Interviewer: What is the target?

Designer: A GLPGLI family protein from Flavobacterium, possibly just one domain of it.

Interviewer: The target sequence is MRKFLFLTILLVQYSFSQSQYEKNAQCIRTKNLSEKERLTHFPFSKAAQIKIISFKDKSDGTLGHDLMNYMNSIVIGKDTLASNLYDEITNLTPQQINQLTDIIFNYSHKKEPYAIAQAGCYMPRNAIFFLDDNNTIIAWLELCFGCDNYRTSDKKLTIGEYCDQKYDMLKSIFKEAKIQYGITITE

The starting design, a 63-residue minibinder, is PTIEEILKMKLVRKEGNLEVYQDEDGKLYIVLKDKNGNPQIVIILLKGKIEDILEFLKPFVRQ

Predicted complex (target, then binder):
Amino acid sequence: MRKFLFLTILLVQYSFSQSQYEKNAQCIRTKNLSEKERLTHFPFSKAAQIKIISFKDKSDGTLGHDLMNYMNSIVIGKDTLASNLYDEITNLTPQQINQLTDIIFNYSHKKEPYAIAQAGCYMPRNAIFFLDDNNTIIAWLELCFGCDNYRTSDKKLTIGEYCDQKYDMLKSIFKEAKIQYGITITE
Amino acid sequence: PTIEEILKMKLVRKEGNLEVYQDEDGKLYIVLKDKNGNPQIVIILLKGKIEDILEFLKPFVRQ
């Protein structure tokens, strides 16, 4: 699997100048939306708290599916966070929320690539929860850092435009918040 | 979209281990499967011509 992905990446780079591809897809600041402006967008405009988690598989099933099934079961606008379900959980500080929204709204590519290659996996271990004043889940963002892919509870919530380092930038927020599983360890 | 979501889209082309899916907006997703039929690589077409990507992938297509 890894050898085939590596070969495909090499062949795509051969078709396009590697230097030109790297420059075009590199994450750069393309917008300068203020923190206040960024916080006007759903779900940030309605969130009283933002929490991040890690989640180990609870069964011997397919990797990452226990988190996916849990996230699918959440009734948005009604359910609160479960007790004793997450392996790690913490609040994002105002500074970390500023970083998160900066990544989503202000970082993008220099020039849109013709295509994006991704691994054909999805085994999420991490998520972001957006909670209202009543501690109710109003949105969620599920992340697979091993696969560089994500899901959300609402089409209005995205991680912003694609650029090569986007997932690494998001991962650094989890690392700074001391989340280890899915970030620095995967066992 | 995740690989599970892509595989639920409309299959619009299949050639051996290469499959092309299309979402409701007309966006194209090329899936290359390994020898066991499992998705290995997904290519999301943003603004290139699909024929150029398919030509590039031709050596990896198995009948």
């Amino acid at each position: 699997m890894r050898k085939f992905l590596f070969l495909t990446i090499l062949l795509v780079q051969y078709s396009f100048s590697q230097s030109q591809y790297e420059k075009n897809a590199q994450c750069i600041r393309t917008k300068n939306l203020s923190e206040k402006e960024r916080l006007t967008h759903f779900p940030f405009s309605k969130a009283a708290q933002i929490k991040i988690i890690s989640f180990k598989d609870k069964s011997d099933g397919t990797l990452g599916h226990d988190l996916m099934n849990y996230m699918n079961s959440i009734v948005i606008g009604k359910d609160t966070l479960a007790s004793n379900l997450y392996d790690e959980i913490t609040n994002l500080t105002p500074q970390q929320i500023n970083q998160l929204t900066d990544i989503i709204f202000n970082y993008s590519h220099k020039k849109e690539p013709y295509a994006i290659a991704q691994a054909g996996c999805y085994m999420p271990r991490n998520a972001i929860f957006f909670l209202d004043d009543n501690n109710t889940i109003i949105a969620w963002l599920e992340l697979c850092f091993g696969c560089d892919n994500y899901r959300t509870s609402d089409k209005k919530l995205t991680i912003g435009e694609y650029c090569d380092q986007k997932y690494d930038m998001l991962k650094s927020i989890f690392k700074e918040a001391k989340i280890q599983y899915g970030i620095t360890i995967t066992e | 979209p995740t690989i599970e979501e892509i595989l639920k889209m409309k299959l619009v082309r299949k050639e051996g281990n290469l499959e092309v899916y299309q979402d409701e907006d007309g966006k194209l997703y090329i899936v290359l499967k390994d020898k066991n039929g499992n998705p290995q690589i997904v290519i999301i077409l943003l603004k290139g011509k699909i024929e150029d990507i398919l030509e590039f992938l031709k050596p990896f297509v198995r009948q």

Where do they meet?

Designer: The binder's fourth strand and the following loop pair with the target's backbone from Tyr114 to Gly120. The target's N-terminal helix lies alongside, and the binder's own N-terminus reaches target Tyr122, Asn149 and Arg151. All structures here are models, and every binding outcome is predicted from them rather than measured.

Interviewer: What does Ile41→Asn/Val42→Thr/Leu45→Ser/Lys47→Asp do to the binder?

Designer: Predicted affinity falls sharply, and the mutant has no reliable placement. In the parent, Ile41 touches target Leu5, Val42 pairs with target Gln118, and Lys47 lies against target Glu112. A more polar strand and an acid beside Glu112 could both hurt.

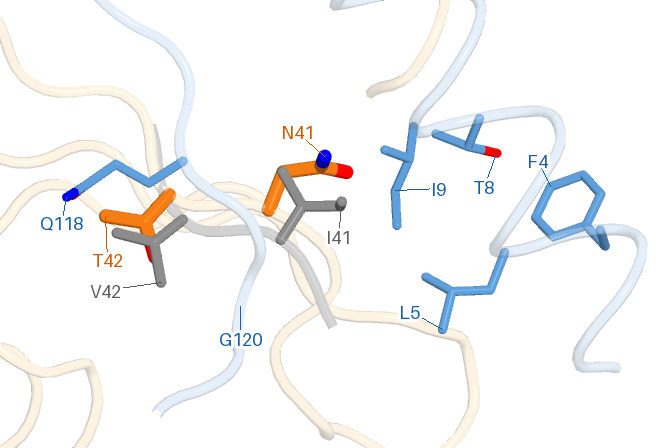
Ile41→Asn/Val42→Thr near target Leu5, Gln118 and Gly120, with old side chains gray, new ones orange and target residues blue. Only one of the repeated predictions is pictured each time, with dashes for its possible hydrogen bonds; a bond that most other predictions lack is treated as absent in the text.

Interviewer: And Lys47→Glu/Phe56→Tyr?

Designer: The calculation strongly disfavors it, again without a trustworthy complex. Charge reversal beside target Glu112 may be responsible, or the hydroxyl added where Phe56 meets target Val12 in a hydrophobic contact.

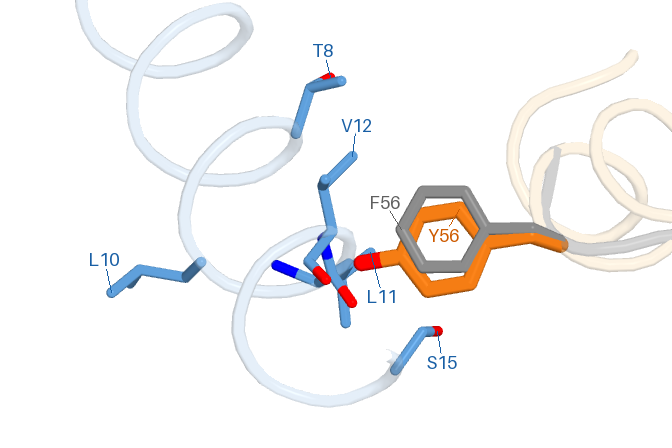
Phe56→Tyr, overlaid on the parent's pose, near target Leu11, Val12 and Ser15.

Interviewer: What about Thr2→Pro/Gly48→Ala?

Designer: It is predicted to strengthen binding and becomes the parent. Pro2 keeps threonine's contacts with target Tyr122 and Arg151 and adds Tyr150. Ala48 retains the backbone hydrogen bond to target Tyr114 and rests its methyl against that residue, though binder Phe56 leaves target Val12. Both swaps restrict flexible loops, which may help.

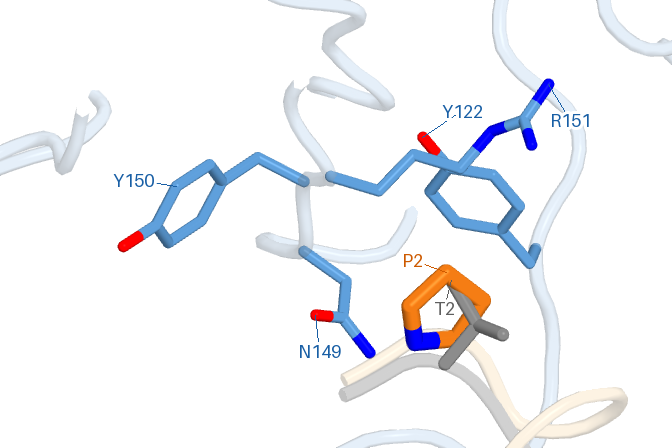
Thr2→Pro beside target Tyr122, Tyr150 and Arg151.

Interviewer: How does Pro1→Met/Val42→Asp/Ile44→Phe/Lys47→Phe fare?

Designer: It is predicted to be highly deleterious, with no dependable binding mode. In the parent, Pro1's backbone bonds to target Asn149, while Val42, Ile44 and Lys47 pair with the target's backbone. Aspartate is a poor strand former, but any of the swaps could contribute.

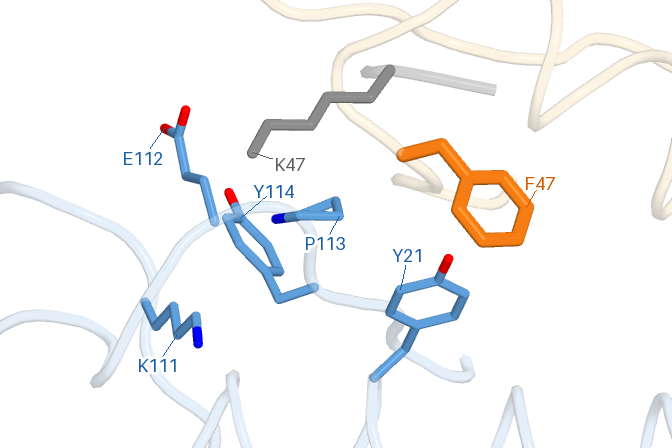
Lys47→Phe near target Lys111, Glu112 and Tyr114.

Interviewer: What happens with Leu45→Pro/Leu46→Gln?

Designer: Predicted affinity rises, and both swaps carry forward. Position 45 only grazes the target either way. Gln46 keeps leucine's contacts with target Glu112, Pro113 and Ile116 and adds Ala115, while binder Lys47 gains a backbone bond to Pro113. Proline may shape the strand's end so the loop pairs better.

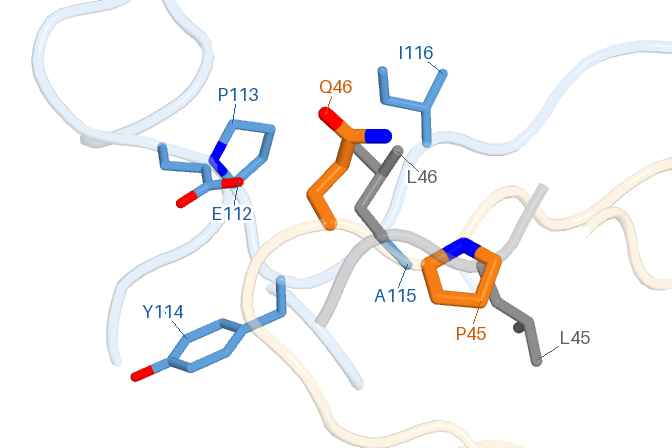
Leu45→Pro/Leu46→Gln along target Glu112 to Ile116.

Interviewer: And Pro1→Asn/Ile44→Leu/Gln46→Trp/Phe56→Leu?

Designer: This mutant is disfavored by the calculation. Asn1 trades the bond to target Asn149 for contact with Met68 and Tyr122. Leu44 adds target Gln118, and Trp46 reaches His109 but loses Ala115. Leu56 gives up phenylalanine's hold on target Val12, Ser15 and Phe16, and binder Glu4 loses its hydrogen bond to target His65. The losses apparently outweigh the gains.

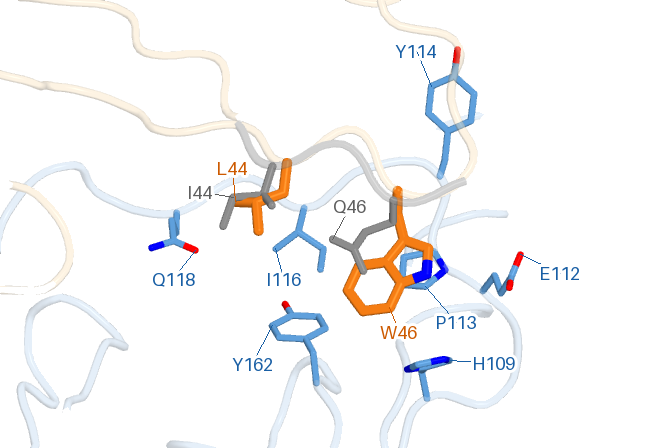
Ile44→Leu/Gln46→Trp near target His109, Pro113, Ile116 and Gln118.

Interviewer: What about Glu4→Thr/Ile44→Leu?

Designer: The pair is predicted to be neutral, so the parent stays. Thr4 exchanges the bond to target His65 for contact with Met68. Leu44 keeps its backbone bond to target Ile116 and also touches Gln118. Either both positions tolerate these swaps or their effects cancel.

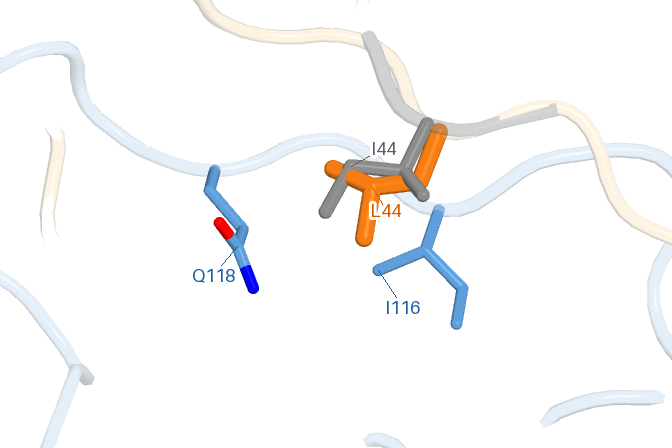
Ile44→Leu beside target Ile116 and Gln118.

Interviewer: What comes of Pro2→Ala/Ile41→Thr?

Designer: It is predicted to weaken binding greatly, though the contacts hardly explain why. Ala2 still meets target Tyr122 and Arg151, and position 41 only skims the target's strand before and after. Lost proline rigidity or lost hydrophobic bulk might matter.

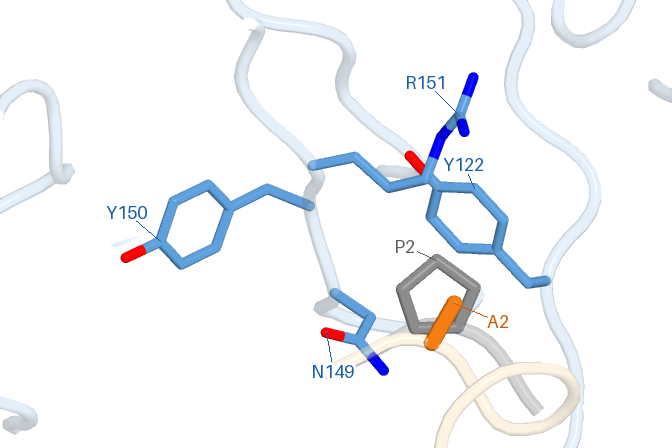
Pro2→Ala beside target Tyr122 and Arg151.

Interviewer: And Pro45→Phe/Lys47→Ala/Leu57→Gln/Phe60→Leu?

Designer: Predicted affinity falls steeply, and the binder shifts. Phe45 leans on target Ala115, but Ala47 loses the backbone bonds to Pro113 and Tyr114, and binder Gln46 loses much of its packing. Removing lysine's like-charge approach to target Lys111 evidently does not compensate. Leu60 lacks phenylalanine's contacts with target Thr8 and Val12, while position 57 has no lasting contact either way.

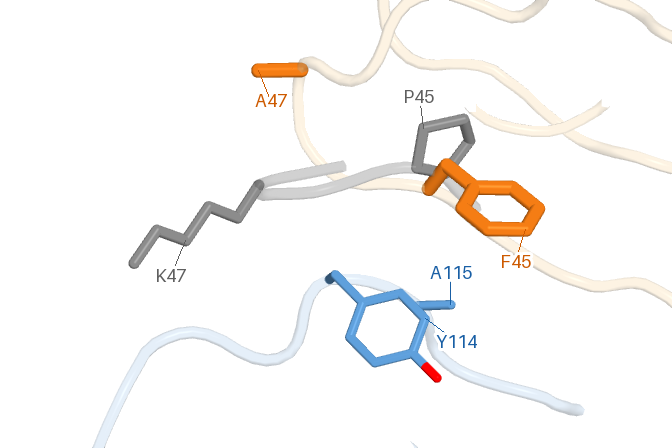
Pro45→Phe/Lys47→Ala near target Tyr114 and Ala115, with the parent overlaid on the new pose.

Interviewer: What does Ile6→Val/Gln40→Glu/Ile50→Leu/Phe56→Gln do?

Designer: The calculation favors it, making it the new parent. Glu40 keeps its contact with target Leu5 and backbone bond to Gly120, and adds a hydrogen bond to Thr8, whose hydroxyl suits a carboxylate. Gln56 leaves target Val12 and Ser15, stays against Phe16 and hydrogen-bonds to Tyr114. Binder Leu57 now covers Val12, and binder Ile53 meets Tyr114 as Lys47's side chain leaves it. Positions 6 and 50 stay off the interface. The new polar bonds plausibly help, but no swap is isolated.

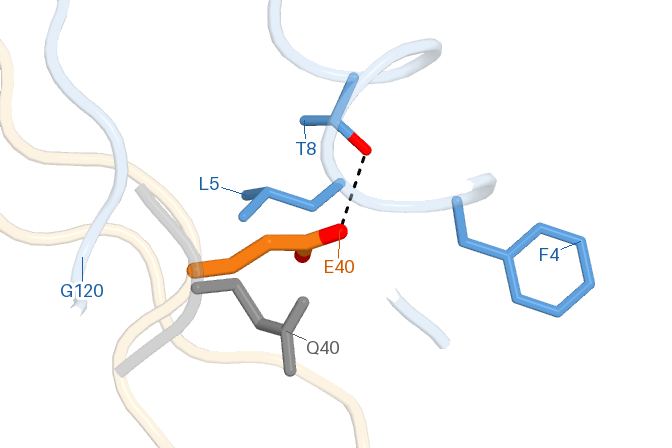
Gln40→Glu near target Leu5, Thr8 and Gly120.

Interviewer: How about Glu40→Met/Ile41→Leu/Pro45→Val/Phe60→Tyr?

Designer: It is predicted to be strongly deleterious. Met40 retains only the backbone bond to target Gly120. Ile41 in this parent nestles against target Thr8, Ile9 and Val12, but Leu41 does not, and Tyr60 loses phenylalanine's contacts with Leu11 and Val12. Val45, like proline, makes little contact. The grip on the target's helix seems largely undone.

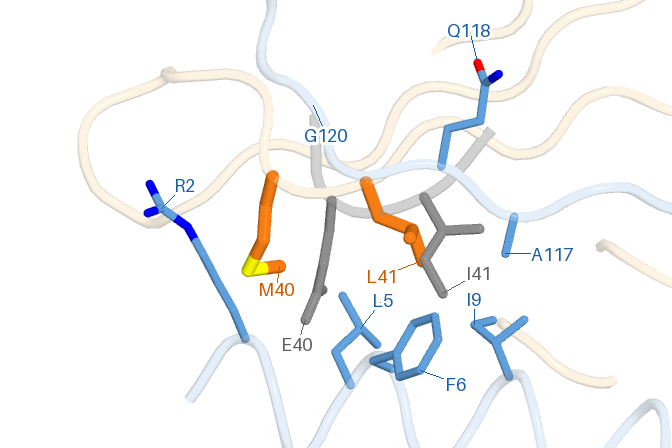
Glu40→Met/Ile41→Leu near target Leu5, Ile9 and Gly120.

Interviewer: And Gln46→His/Ala48→Met?

Designer: Here predicted affinity falls a long way. His46 loses target Ala115. Met48 still touches target Tyr114 but drops the backbone bond, and binder Ile53 and Gln56 both lose that tyrosine. A long side chain at 48 may crowd them out.

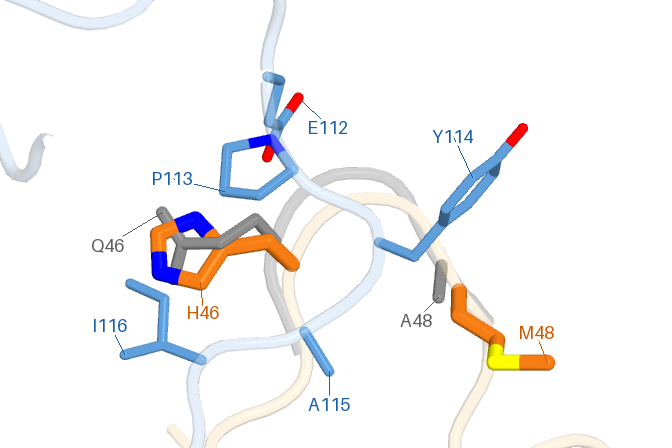
Gln46→His/Ala48→Met along target Glu112 to Ile116.

Interviewer: What about Pro1→Ser/Glu4→Ile/Glu40→Ile/Ile43→Tyr?

Designer: The calculation heavily disfavors it and finds no convincing arrangement. Isoleucine side chains cannot replace the glutamates' hydrogen bonds to target His65 and Thr8. Tyrosine may be too large where Ile43 fits against target Val12 and Phe16, and serine loosens the terminus by Asn149. These remain guesses.

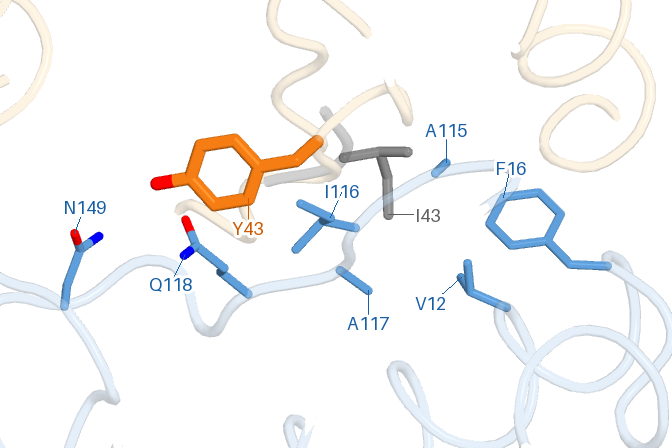
Ile43→Tyr, overlaid on the parent's pose, near target Val12 and Phe16.

Interviewer: What happens with Glu5→Arg/Pro39→Leu?

Designer: The mutant is predicted to weaken binding markedly. Position 5 still only brushes target Arg151, though now with a like charge, and Leu39 touches target Gly120 as proline does. Binder Glu40 loses target Thr8, and Ile43 loses Phe16, so Pro39 may help position the strand.

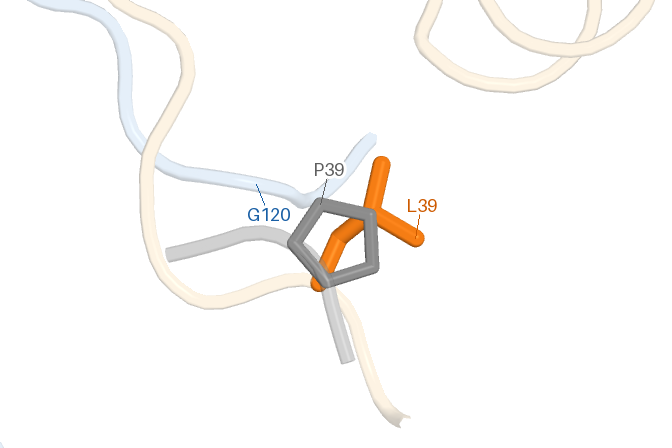
Pro39→Leu beside target Gly120.

Interviewer: And Ala48→Leu/Phe60→Asn?

Designer: A large drop in affinity is predicted. Leu48 preserves alanine's contact and backbone bond with target Tyr114, but small, polar Asn60 abandons target Leu11 and Val12. Binder Glu40 also loses target Thr8, and Ile41 loses Ile9. Despite extra contacts along the paired strand, the loosened helix side looks costly.

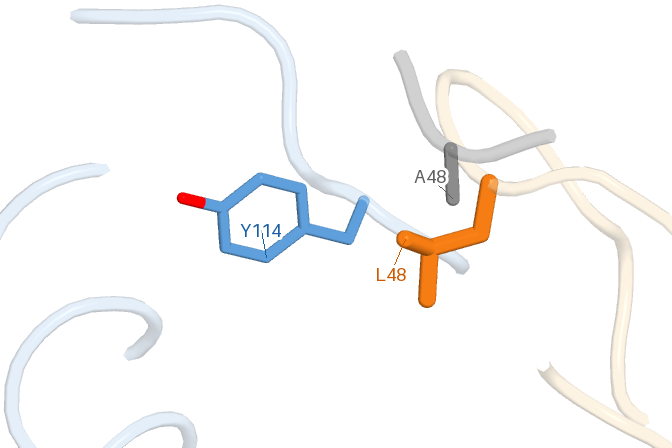
Ala48→Leu beside target Tyr114.

Interviewer: What does Glu4→Leu/Gln46→Leu give?

Designer: It is strongly disfavored by the calculation. Leu4 cannot hydrogen-bond to target His65, and Leu46 loses Ala115. Binder Ile3 and Pro39 slip from target Cys121 and Gly120, and Glu40 loses its bond to Thr8. The earlier Thr4 mutant lacks the His65 bond too, with no predicted penalty, so that loss alone is an unlikely explanation.

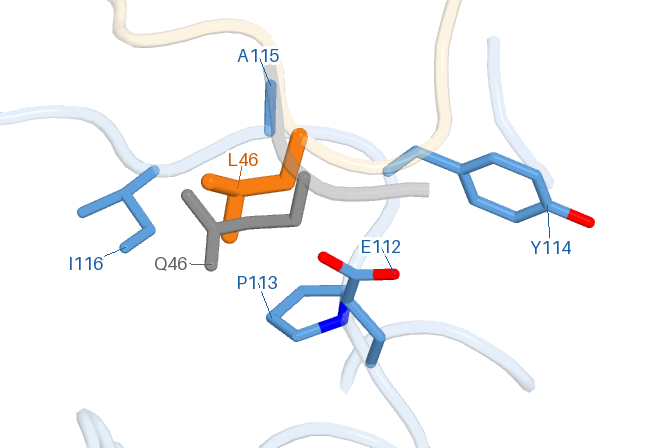
Gln46→Leu along target Glu112 to Ile116.

Interviewer: Which design comes out best overall?

Designer: The one combining Thr2→Pro/Ile6→Val/Gln40→Glu/Leu45→Pro/Leu46→Gln/Gly48→Ala/Ile50→Leu/Phe56→Gln. Its predicted binding is far stronger than the starting design's, with a confidently modeled interface.

Its sequence is PPIEEVLKMKLVRKEGNLEVYQDEDGKLYIVLKDKNGNPEIVIIPQKAKLEDILEQLKPFVRQ

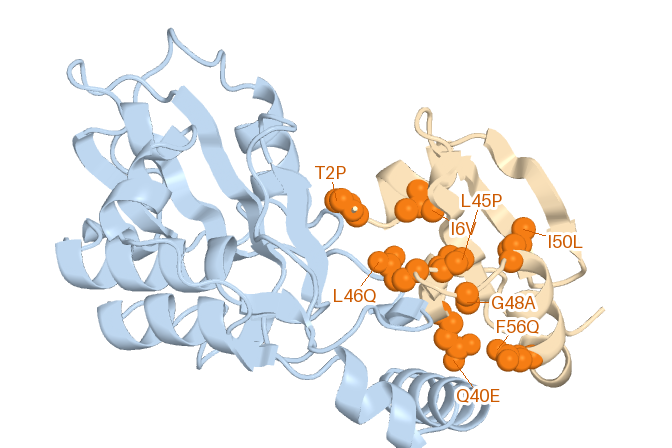
The final complex, with the target pale blue, the binder pale orange and side chains that differ from the start as orange spheres.

Interviewer: So what does this target want from a binder?

Designer: The predictions favor continuous backbone pairing, from binder positions 40, 42, 44 and 46 through 48 to the target between Pro113 and Gly120. They favor hydrophobic Ile41, Ile43, Leu57 and Phe60 against the target's helix around Val12, with Glu40 bonding to target Thr8. Around target Tyr114, they favor Gln46, Lys47, a small Ala48, Ile53 and a hydrogen-bonding Gln56. Prolines at binder positions 2, 39 and 45 may hold these contacts in place.

They disfavor mutants with acids at 47, bulk at 48, a more polar central strand or replacements for Phe60. Because the swaps always come in groups, these preferences are inferences about each position.